A nanobody on a Rhizobium acyltransferase, one mutation at a time

The surface in question is a greasy groove with a charged rim. One side is a helix lined with leucine and valine; the other is a pair of loops, where exposed backbone sits among oily side chains. Nearby stand a tyrosine, an arginine and a cluster of aspartates. The target is a WSD1 family O-acyltransferase from Rhizobium, and the binder is a nanobody, a single antibody domain that reaches its target mainly through three loops, CDR1 to CDR3. Structures and outcomes alike are computed, not measured, so whether any of these designs binds is unknown.

Target sequence: MDEDRFKQNLVKLLQGMILPMPVKPESVERVRAVRDILRRKYKLSRLEASFTAAALFGFLGPYYAIEVCLTSRYDDDLEAPDEQCEPVKVIKRRREQAATLVTLLEISAAEAKEVISRIRPTASNWKPSLRKPKWHGQQTVSVE
Starting nanobody: EVQLVESGGGLVQAGGSLRLSCVASGITVSGRSLAWYRQPPGNERDWVATIFPDFSLYADSVKGRFTVSRDNAKNTLYLQMNSLEPEDTATYYCWDDTKRIWGQGTLVTVSS

This is the structural model for those sequences.
């Protein structure tokens, strides 16, 4: 996607106010992993990928998701990672993340939902990847 | 507590200029994404402009006429409005994306 087209899509995001509520990312490394996956899959510039990754955490601006990882002073305003939220909140969050991808990347709703379900940007204890999770293949059993 | 306070609105003739200010407290404007929205009388709130750390974006209706900027020393966001038209009449609001808060608004009236 060229930079002018991406900026036009940012305008659509701003006009529609389409973003999940801001979430404190588990780590800087997680934000970078999400950014790098999106950059490679969709052949984005570094800036476009940084914007898209930050938007999945609920931030407008390429650097703010990393900045909030480095301080606790905003923590009261940020939602917790997926594993610390009620399931209905996570469902809503993932829908908003998928809508963000549809708007910014011009991909189908089906592809956006698939990508979000695989990378799980706002999860903890889960490495972002486009591969299918092994737990569905019954290779690992979680203790409850 | 985070507050955004808009000022600089008023009555201006078509073709005129006006600068709006949004003074922030409880947040630092440097490095933030901050926006101006407006609500024309009897209409929904419309996006006007957003400043990002590295660039700014504008609604098509204001491109080339409006400029968003910030003064980090004064912790203030600005909207410079040139070549004003009657259609620019609205209450203008400052918006912070991270805290998801609005200012109180400042009324701009453009007469023909």
């Amino acid at each position: 996607m060229d930079e002018d087209r991406f900026k036009q899509n940012l305008v659509k995001l701003l006009q529609g106010m389409i973003l999940p509520m801001p979430v404190k990312p588990e780590s800087v490394e997680r934000v970078r992993a999400v950014r790098d996956i999106l950059r490679r899959k969709y052949k984005l510039s570094r800036l476009e990928a940084s914007f898209t990754a930050a938007a999945l955490f609920g931030f407008l601006g390429p650097y703010y998701a990393i900045e909030v990882c480095l301080t606790s002073r905003y923590d009261d305003d940020l939602e917790a990672p997926d594993e610390q939220c009620e399931p209905v909140k996570v469902i809503k969050r993932r829908r908003e993340q998928a809508a963000t991808l549809v708007t910014l990347l011009e991909i189908s709703a089906a592809e956006a939902k698939e990508v979000i379900s695989r990378i799980r940007p706002t999860a903890s204890n889960w490495k972002p990847s486009l591969r299918k999770p092994k737990w569905h293949g019954q290779q690992t059993v979680s203790v409850e | 507590e985070v507050q955004l306070v808009e000022s600089g609105g008023g009555l201006v003739q078509a073709g005129g200029s006006l600068r709006l200010s949004c003074v922030a407290s409880g947040i630092t404007v440097s490095g933030r994404s901050l926006a101006w929205y407006r609500q024309p009388p009897g209409n929904e709130r419309d996006w006007v402009a957003t400043i990002f750390p590295d660039f700014s974006l504008y609604a098509d209706s204001v491109k080339g006429r409006f400029t968003v900027s910030r003064d980090n020393a004064k912790n203030t966001l600005y909207l410079q409005m040139n070549s004003l038209e009657p259609e620019d009449t609205a209450t203008y609001y400052c918006w912070d994306d991270t805290k998801r808060i609005w200012g109180q608004g400042t009324l701009v009236t453009v007469s023909s």

Residues are numbered sequentially along each chain, not by an antibody scheme. In the starting model, the binder's W47, F55 and L57 cover the target's helix around L10, V11 and L14. Its S33 and D97 both hydrogen-bond to the backbone of the target's L60, while R100 reaches the loop at P20 and P22. Each variant below is compared with the best design so far.

The first variant carries D97N, in CDR3. In our computational screen, D97N was predicted to strengthen binding. D97 hydrogen-bonds to the backbone of the target's L60; N97 still lies against L60 but bonds to the backbone of G58 instead. Asparagine is about the same size as aspartate and still polar, but uncharged, which may suit this stretch of exposed backbone better. N97 is carried forward.

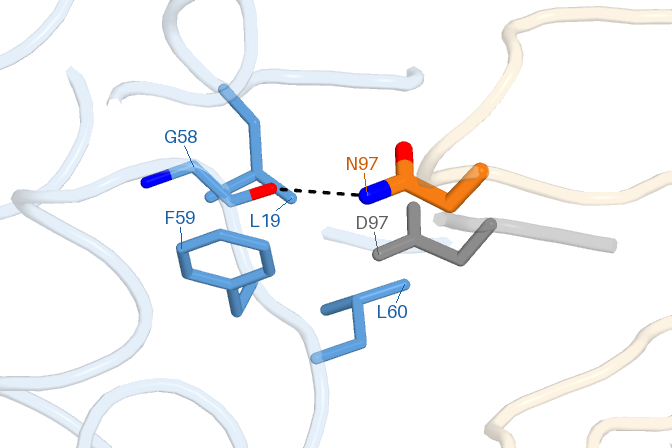
Close-up of D97N, with the old side chain in gray, the new one in orange and the target's L19, G58, F59 and L60 in blue. Here and below, any dashes link polar atoms that lie close in one sampled model; the text counts only contacts that most of the models share.

The next variant pairs L57N in CDR2 with R100E in CDR3. It would seem that L57N and R100E together leave predicted affinity for the target much lower. L57 sat against the target's K7 and L10, and R100 bonded to the backbone of P20 while covering M21 and P22. The model finds no reliable placement for the new pair. Polar N57 in a greasy spot and the reversed charge at 100 are both plausible causes, and nothing here separates them. The best design is unchanged.

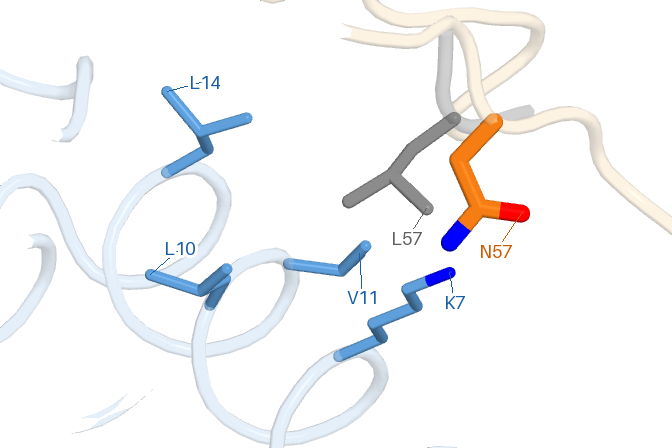
Close-up of L57N, with the target's K7, L10, V11 and L14.

Two neighbors in CDR2 change next: P53D and D54Y. The predicted classification of this double mutant is affinity-neutral. P53 had no lasting contact and neither does D53. D54 only grazed the target's Y63, whereas Y54 stacks up against it. That extra contact seems to add little, perhaps because this is the edge of the interface. The variant is not carried forward.

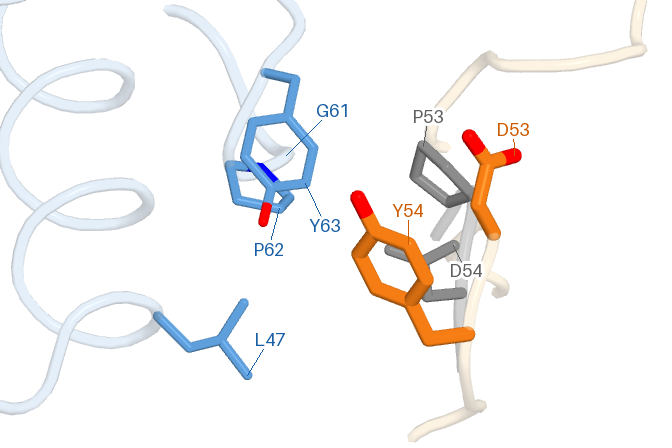
Close-up of P53D and D54Y, with the target's L47, G61, P62 and Y63.

Next come D54S in CDR2 and T98E in CDR3. In our computational screen, D54S with T98E was predicted to strengthen binding. S54 makes no steady contact. T98 rested on the target's F59; E98 keeps that and adds a hydrogen bond to Y64 and a salt bridge with R73. A negative side chain beside the target's arginine is a likely source of the gain, though the two mutations were made together. Both are carried forward.

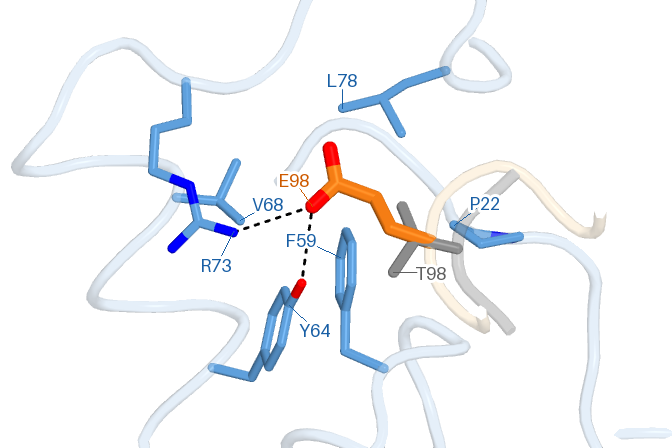
Close-up of T98E, with the target's P22, F59, Y64, V68, R73 and L78.

In CDR1, the next variant makes R32W and S33Y. It would seem that R32W and S33Y leave predicted affinity much lower. R32 sat near the target's like-charged R73, and W32 instead contacts Y64. S33 loses its hydrogen bond to the backbone of L60, with Y33 spreading over F59, L60 and Y64. The whole binder shifts, and E98 loses its bond to Y64. Two large aromatic rings may simply be too bulky here. The best design stands.

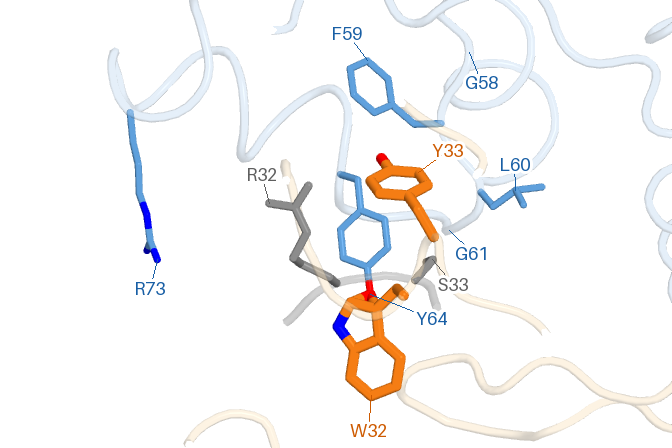
Close-up of R32W and S33Y, with the target's G58, F59, L60, G61, Y64 and R73.

P53V is tried alone. The mutant P53V is classified, again by prediction, as affinity-neutral. Neither P53 nor V53 has a steady contact with the target, which fits the lack of effect. The mutation is not kept.

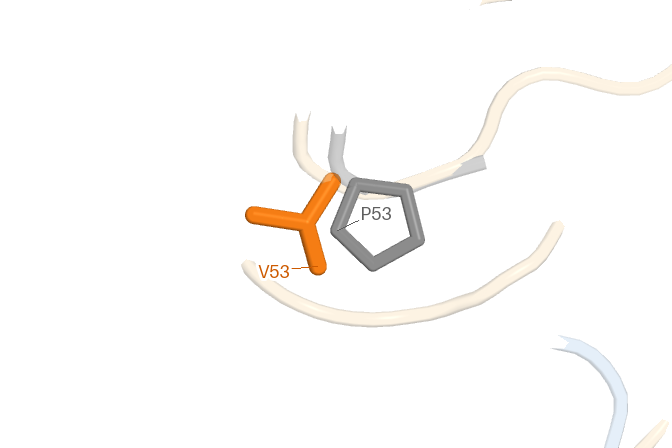
Close-up of P53V, where no target residue is close enough to be drawn.

S33G in CDR1 is then combined with L57T in CDR2. In our computational screen, S33G with L57T was predicted to weaken binding severely. S33 had been bonded to the backbone of the target's L60, and L57 had been resting on L10. Neither replacement can be placed with confidence. Glycine has no side chain to make that bond, and threonine is smaller and more polar than leucine, so either could contribute. The best design is unchanged.

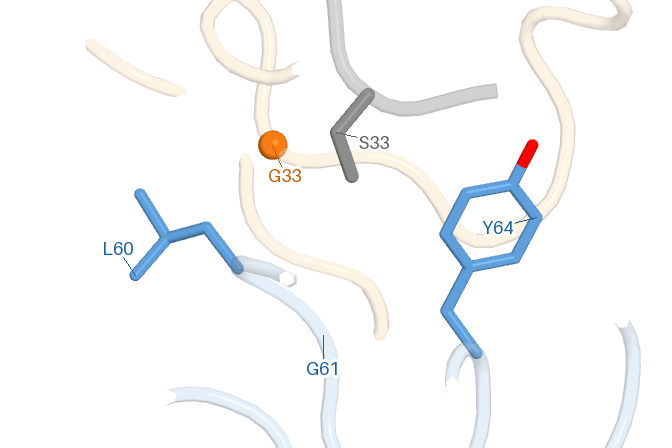
Close-up of S33G, with the target's L60, G61 and Y64.

N97I tests the CDR3 asparagine by itself. It would seem that N97I leaves predicted affinity much lower. I97 packs against the target's L19 and L60 but gives up the hydrogen bond to the L60 backbone, and nearby E98 loses its bond to Y64. Isoleucine is oily and cannot replace a polar bond, the likeliest reason for the drop. N97 stays.

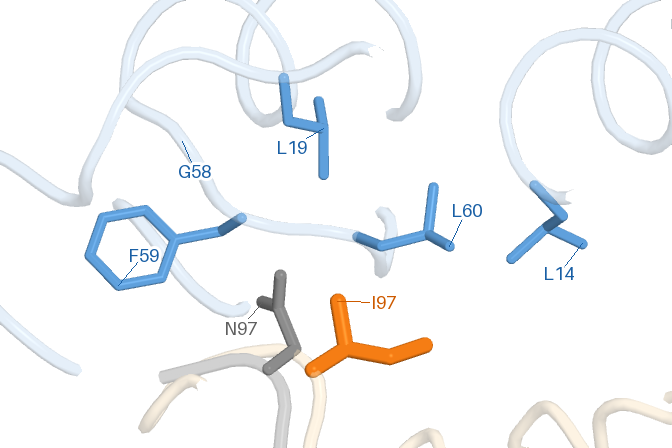
Close-up of N97I, with the target's L14, L19, G58, F59 and L60.

The same position changes again in N97F, joined by K99R. The double mutant N97F and K99R is classified as affinity-reducing in the prediction. F97 lies on the target's L14 and L60 without the backbone bond N97 made. R99 keeps a salt bridge with D77 but not the one K99 had with D75. The lost polar bond at 97 is again a reasonable suspect, though K99R may share the blame. The best design stands.

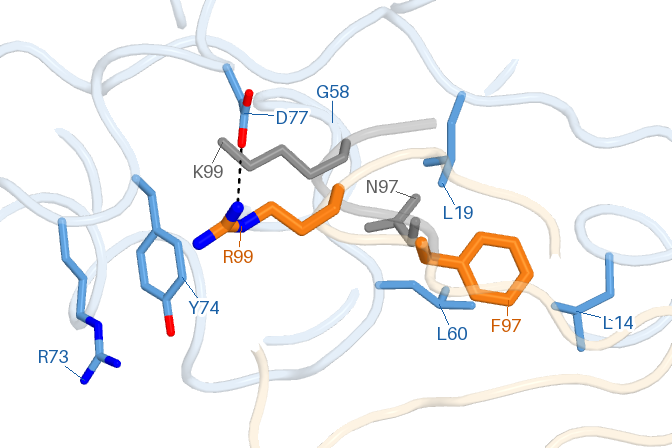
Close-up of N97F and K99R, with the target's L14, L19, G58, L60, R73, Y74 and D77.

Two CDR2 positions change next: T50I and F55L. In our computational screen, T50I with F55L was predicted to strengthen binding. T50 hardly reached the target's L14, while I50 fills in against both L14 and L60. F55 had covered F51, and L55 has no steady contact. An oily side chain at 50 suits these leucines, which may outweigh the loss at 55, but the pair was not split. Both are carried forward.

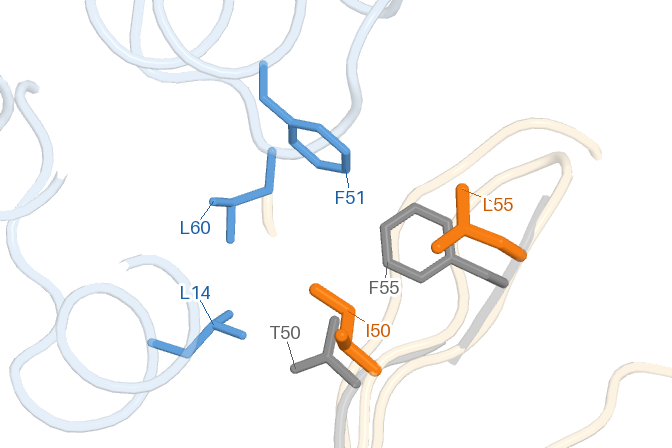
Close-up of T50I and F55L, with the target's L14, F51 and L60.

CDR3 is revisited with N97A and E98Y. It would seem that N97A and E98Y leave predicted affinity much lower. A97 still touches L60 but loses the bond to its backbone. Y98 gains contact with the target's V68 and Y74, yet has neither the hydrogen bond to Y64 nor the salt bridge with R73. Both mutations swap polar links for plain contact, a likely cause of the loss. Neither is kept.

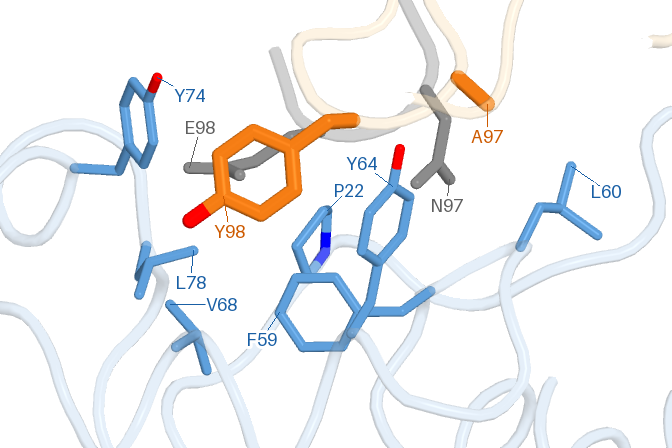
Close-up of N97A and E98Y, with the target's P22, F59, L60, Y64, V68, Y74 and L78.

G31S in CDR1 is paired with R100Q in CDR3. This double mutant is classified as affinity-neutral, as far as the model can tell. S31, like G31, merely brushes the target. Q100 still covers M21 and P22 but drops R100's bonds to the backbone of P20 and G58. The contacts do not fully explain why that costs so little; K99 does gain a salt bridge with D77. The best design is unchanged.

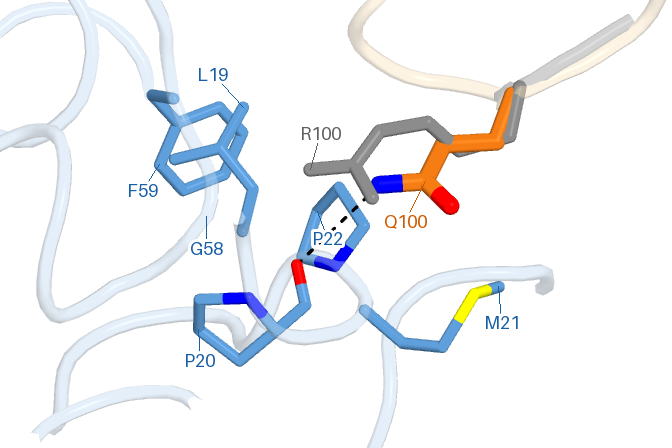
Close-up of R100Q, with the target's L19, P20, M21, P22, G58 and F59.

S33H now changes the CDR1 serine alone. In our computational screen, S33H was predicted to weaken binding severely. H33 keeps the hydrogen bond to the L60 backbone and even adds contact with G61. Elsewhere, though, Y37 loses the target's L14 and W95 loses L60. Histidine is much larger than serine, and its bulk may be disturbing the surrounding fit. S33 remains.

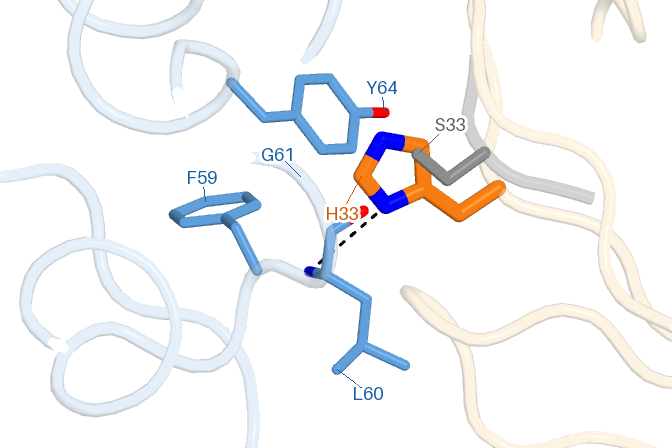
Close-up of S33H, with the target's F59, L60, G61 and Y64.

Next come R32N and S33G, side by side in CDR1. It would seem that R32N and S33G leave predicted affinity much lower. N32 only skims the target's L60, G61 and Y64, and G33 skims L60 without the hydrogen bond S33 made. The binder shifts, and the bonds from D46 and W47 to Q15 disappear. Losing the serine's bond is a plausible trigger, but R32N cannot be ruled out. The best design stands.

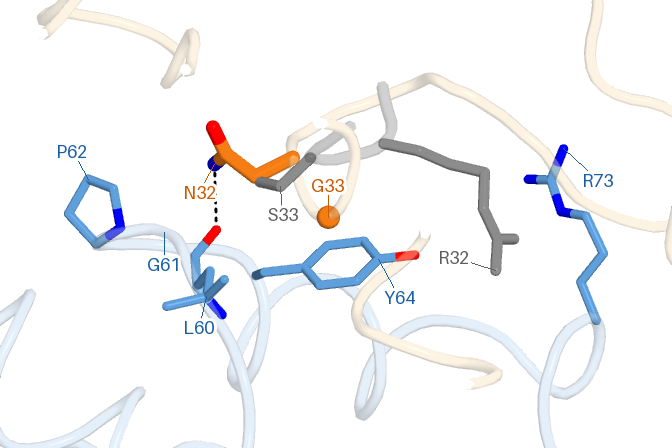
Close-up of R32N and S33G, with the target's L60, G61, P62, Y64 and R73.

G31H tries a large side chain at the neighboring position. The mutant G31H is classified as affinity-neutral, once more by prediction. H31 does little more than graze the target's Y64 and E67, much as G31 grazed Y64, so the small effect is unsurprising. It is not carried forward.

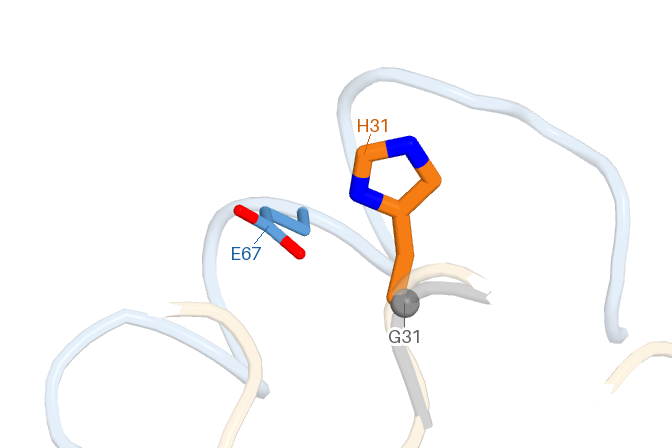
Close-up of G31H, with the target's E67.

S33M is then made together with E98N. In our computational screen, S33M with E98N was predicted to weaken binding severely. M33 touches F59, L60 and Y64 but cannot make the serine's hydrogen bond. N98 abandons F59, Y64 and R73 and sits by D77 instead. With no charge, asparagine cannot form a salt bridge with R73. Either loss could matter. The best design is unchanged.

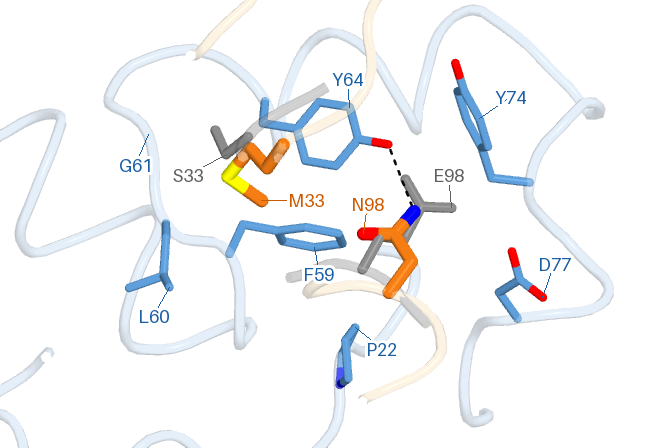
Close-up of S33M and E98N, with the target's P22, F59, L60, G61, Y64, Y74 and D77.

E98D keeps the negative charge but shortens the side chain. It would seem that E98D leaves predicted affinity lower. D98 still bonds to Y64 and touches F59, but it loses the salt bridge with R73 and the contact with L78. Aspartate is probably too short to do everything glutamate does here. E98 stays.

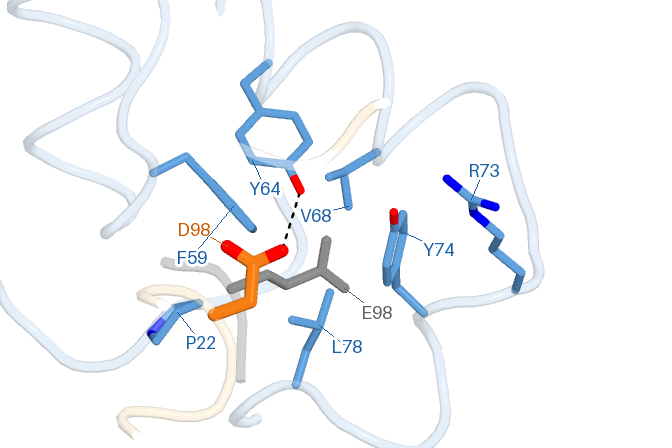
Close-up of E98D, with the target's P22, F59, Y64, V68, R73, Y74 and L78.

Another pair joins CDR1 and CDR3: S33D and R100T. This double mutant is classified as strongly affinity-reducing by the prediction. S33 had bonded to the L60 backbone, and R100 to the backbone of P20 and G58. Neither D33 nor T100 gets a trustworthy placement, so the contacts cannot say which mutation does the harm. The best design stands.

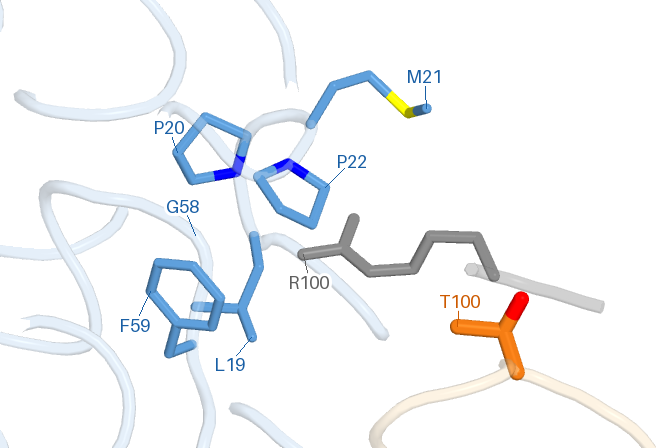
Close-up of R100T, with the target's L19, P20, M21, P22, G58 and F59.

The overall best is therefore the design carrying D97N, D54S, T98E, T50I and F55L, with predicted binding far stronger than the starting nanobody's.

Final nanobody: EVQLVESGGGLVQAGGSLRLSCVASGITVSGRSLAWYRQPPGNERDWVAIIFPSLSLYADSVKGRFTVSRDNAKNTLYLQMNSLEPEDTATYYCWDNEKRIWGQGTLVTVSS

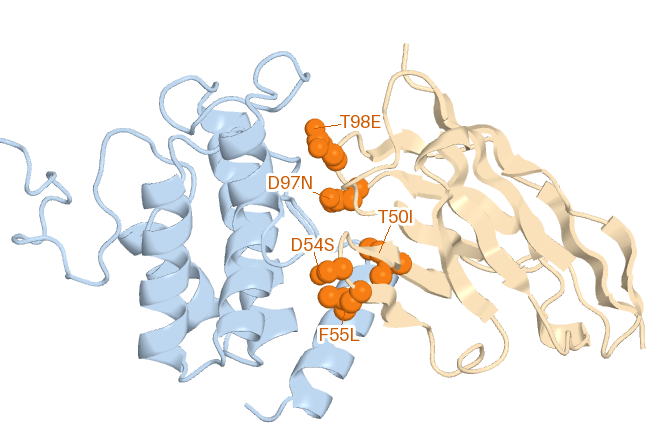
The whole final complex, with the target in pale blue, the binder in pale orange and the side chains that differ from the start as orange spheres.

What does this target want from a binder? The predictions favor a small, polar side chain at 33: serine bonds to the L60 backbone, and every variant that replaced it fell far behind, though only histidine was tested alone. At 97 they favor asparagine, uncharged but able to hydrogen-bond; aspartate did less well, and isoleucine alone did much worse. At 98 they favor glutamate, long enough to reach both Y64 and R73, since even aspartate fell short.

Other lessons are looser. Oily side chains at 50 and 57 suit the leucine-rich helix, but the evidence comes only from paired mutations. Arginine at 100 makes many contacts, yet glutamine in its place, alongside G31S, cost nothing noticeable. Positions 31 and 53, at the edge, tolerate change and offer little gain. What to avoid, on these predictions, is bulk at 33, trading the polar bond at 97 for greasy contact, and giving up the charge or length at 98.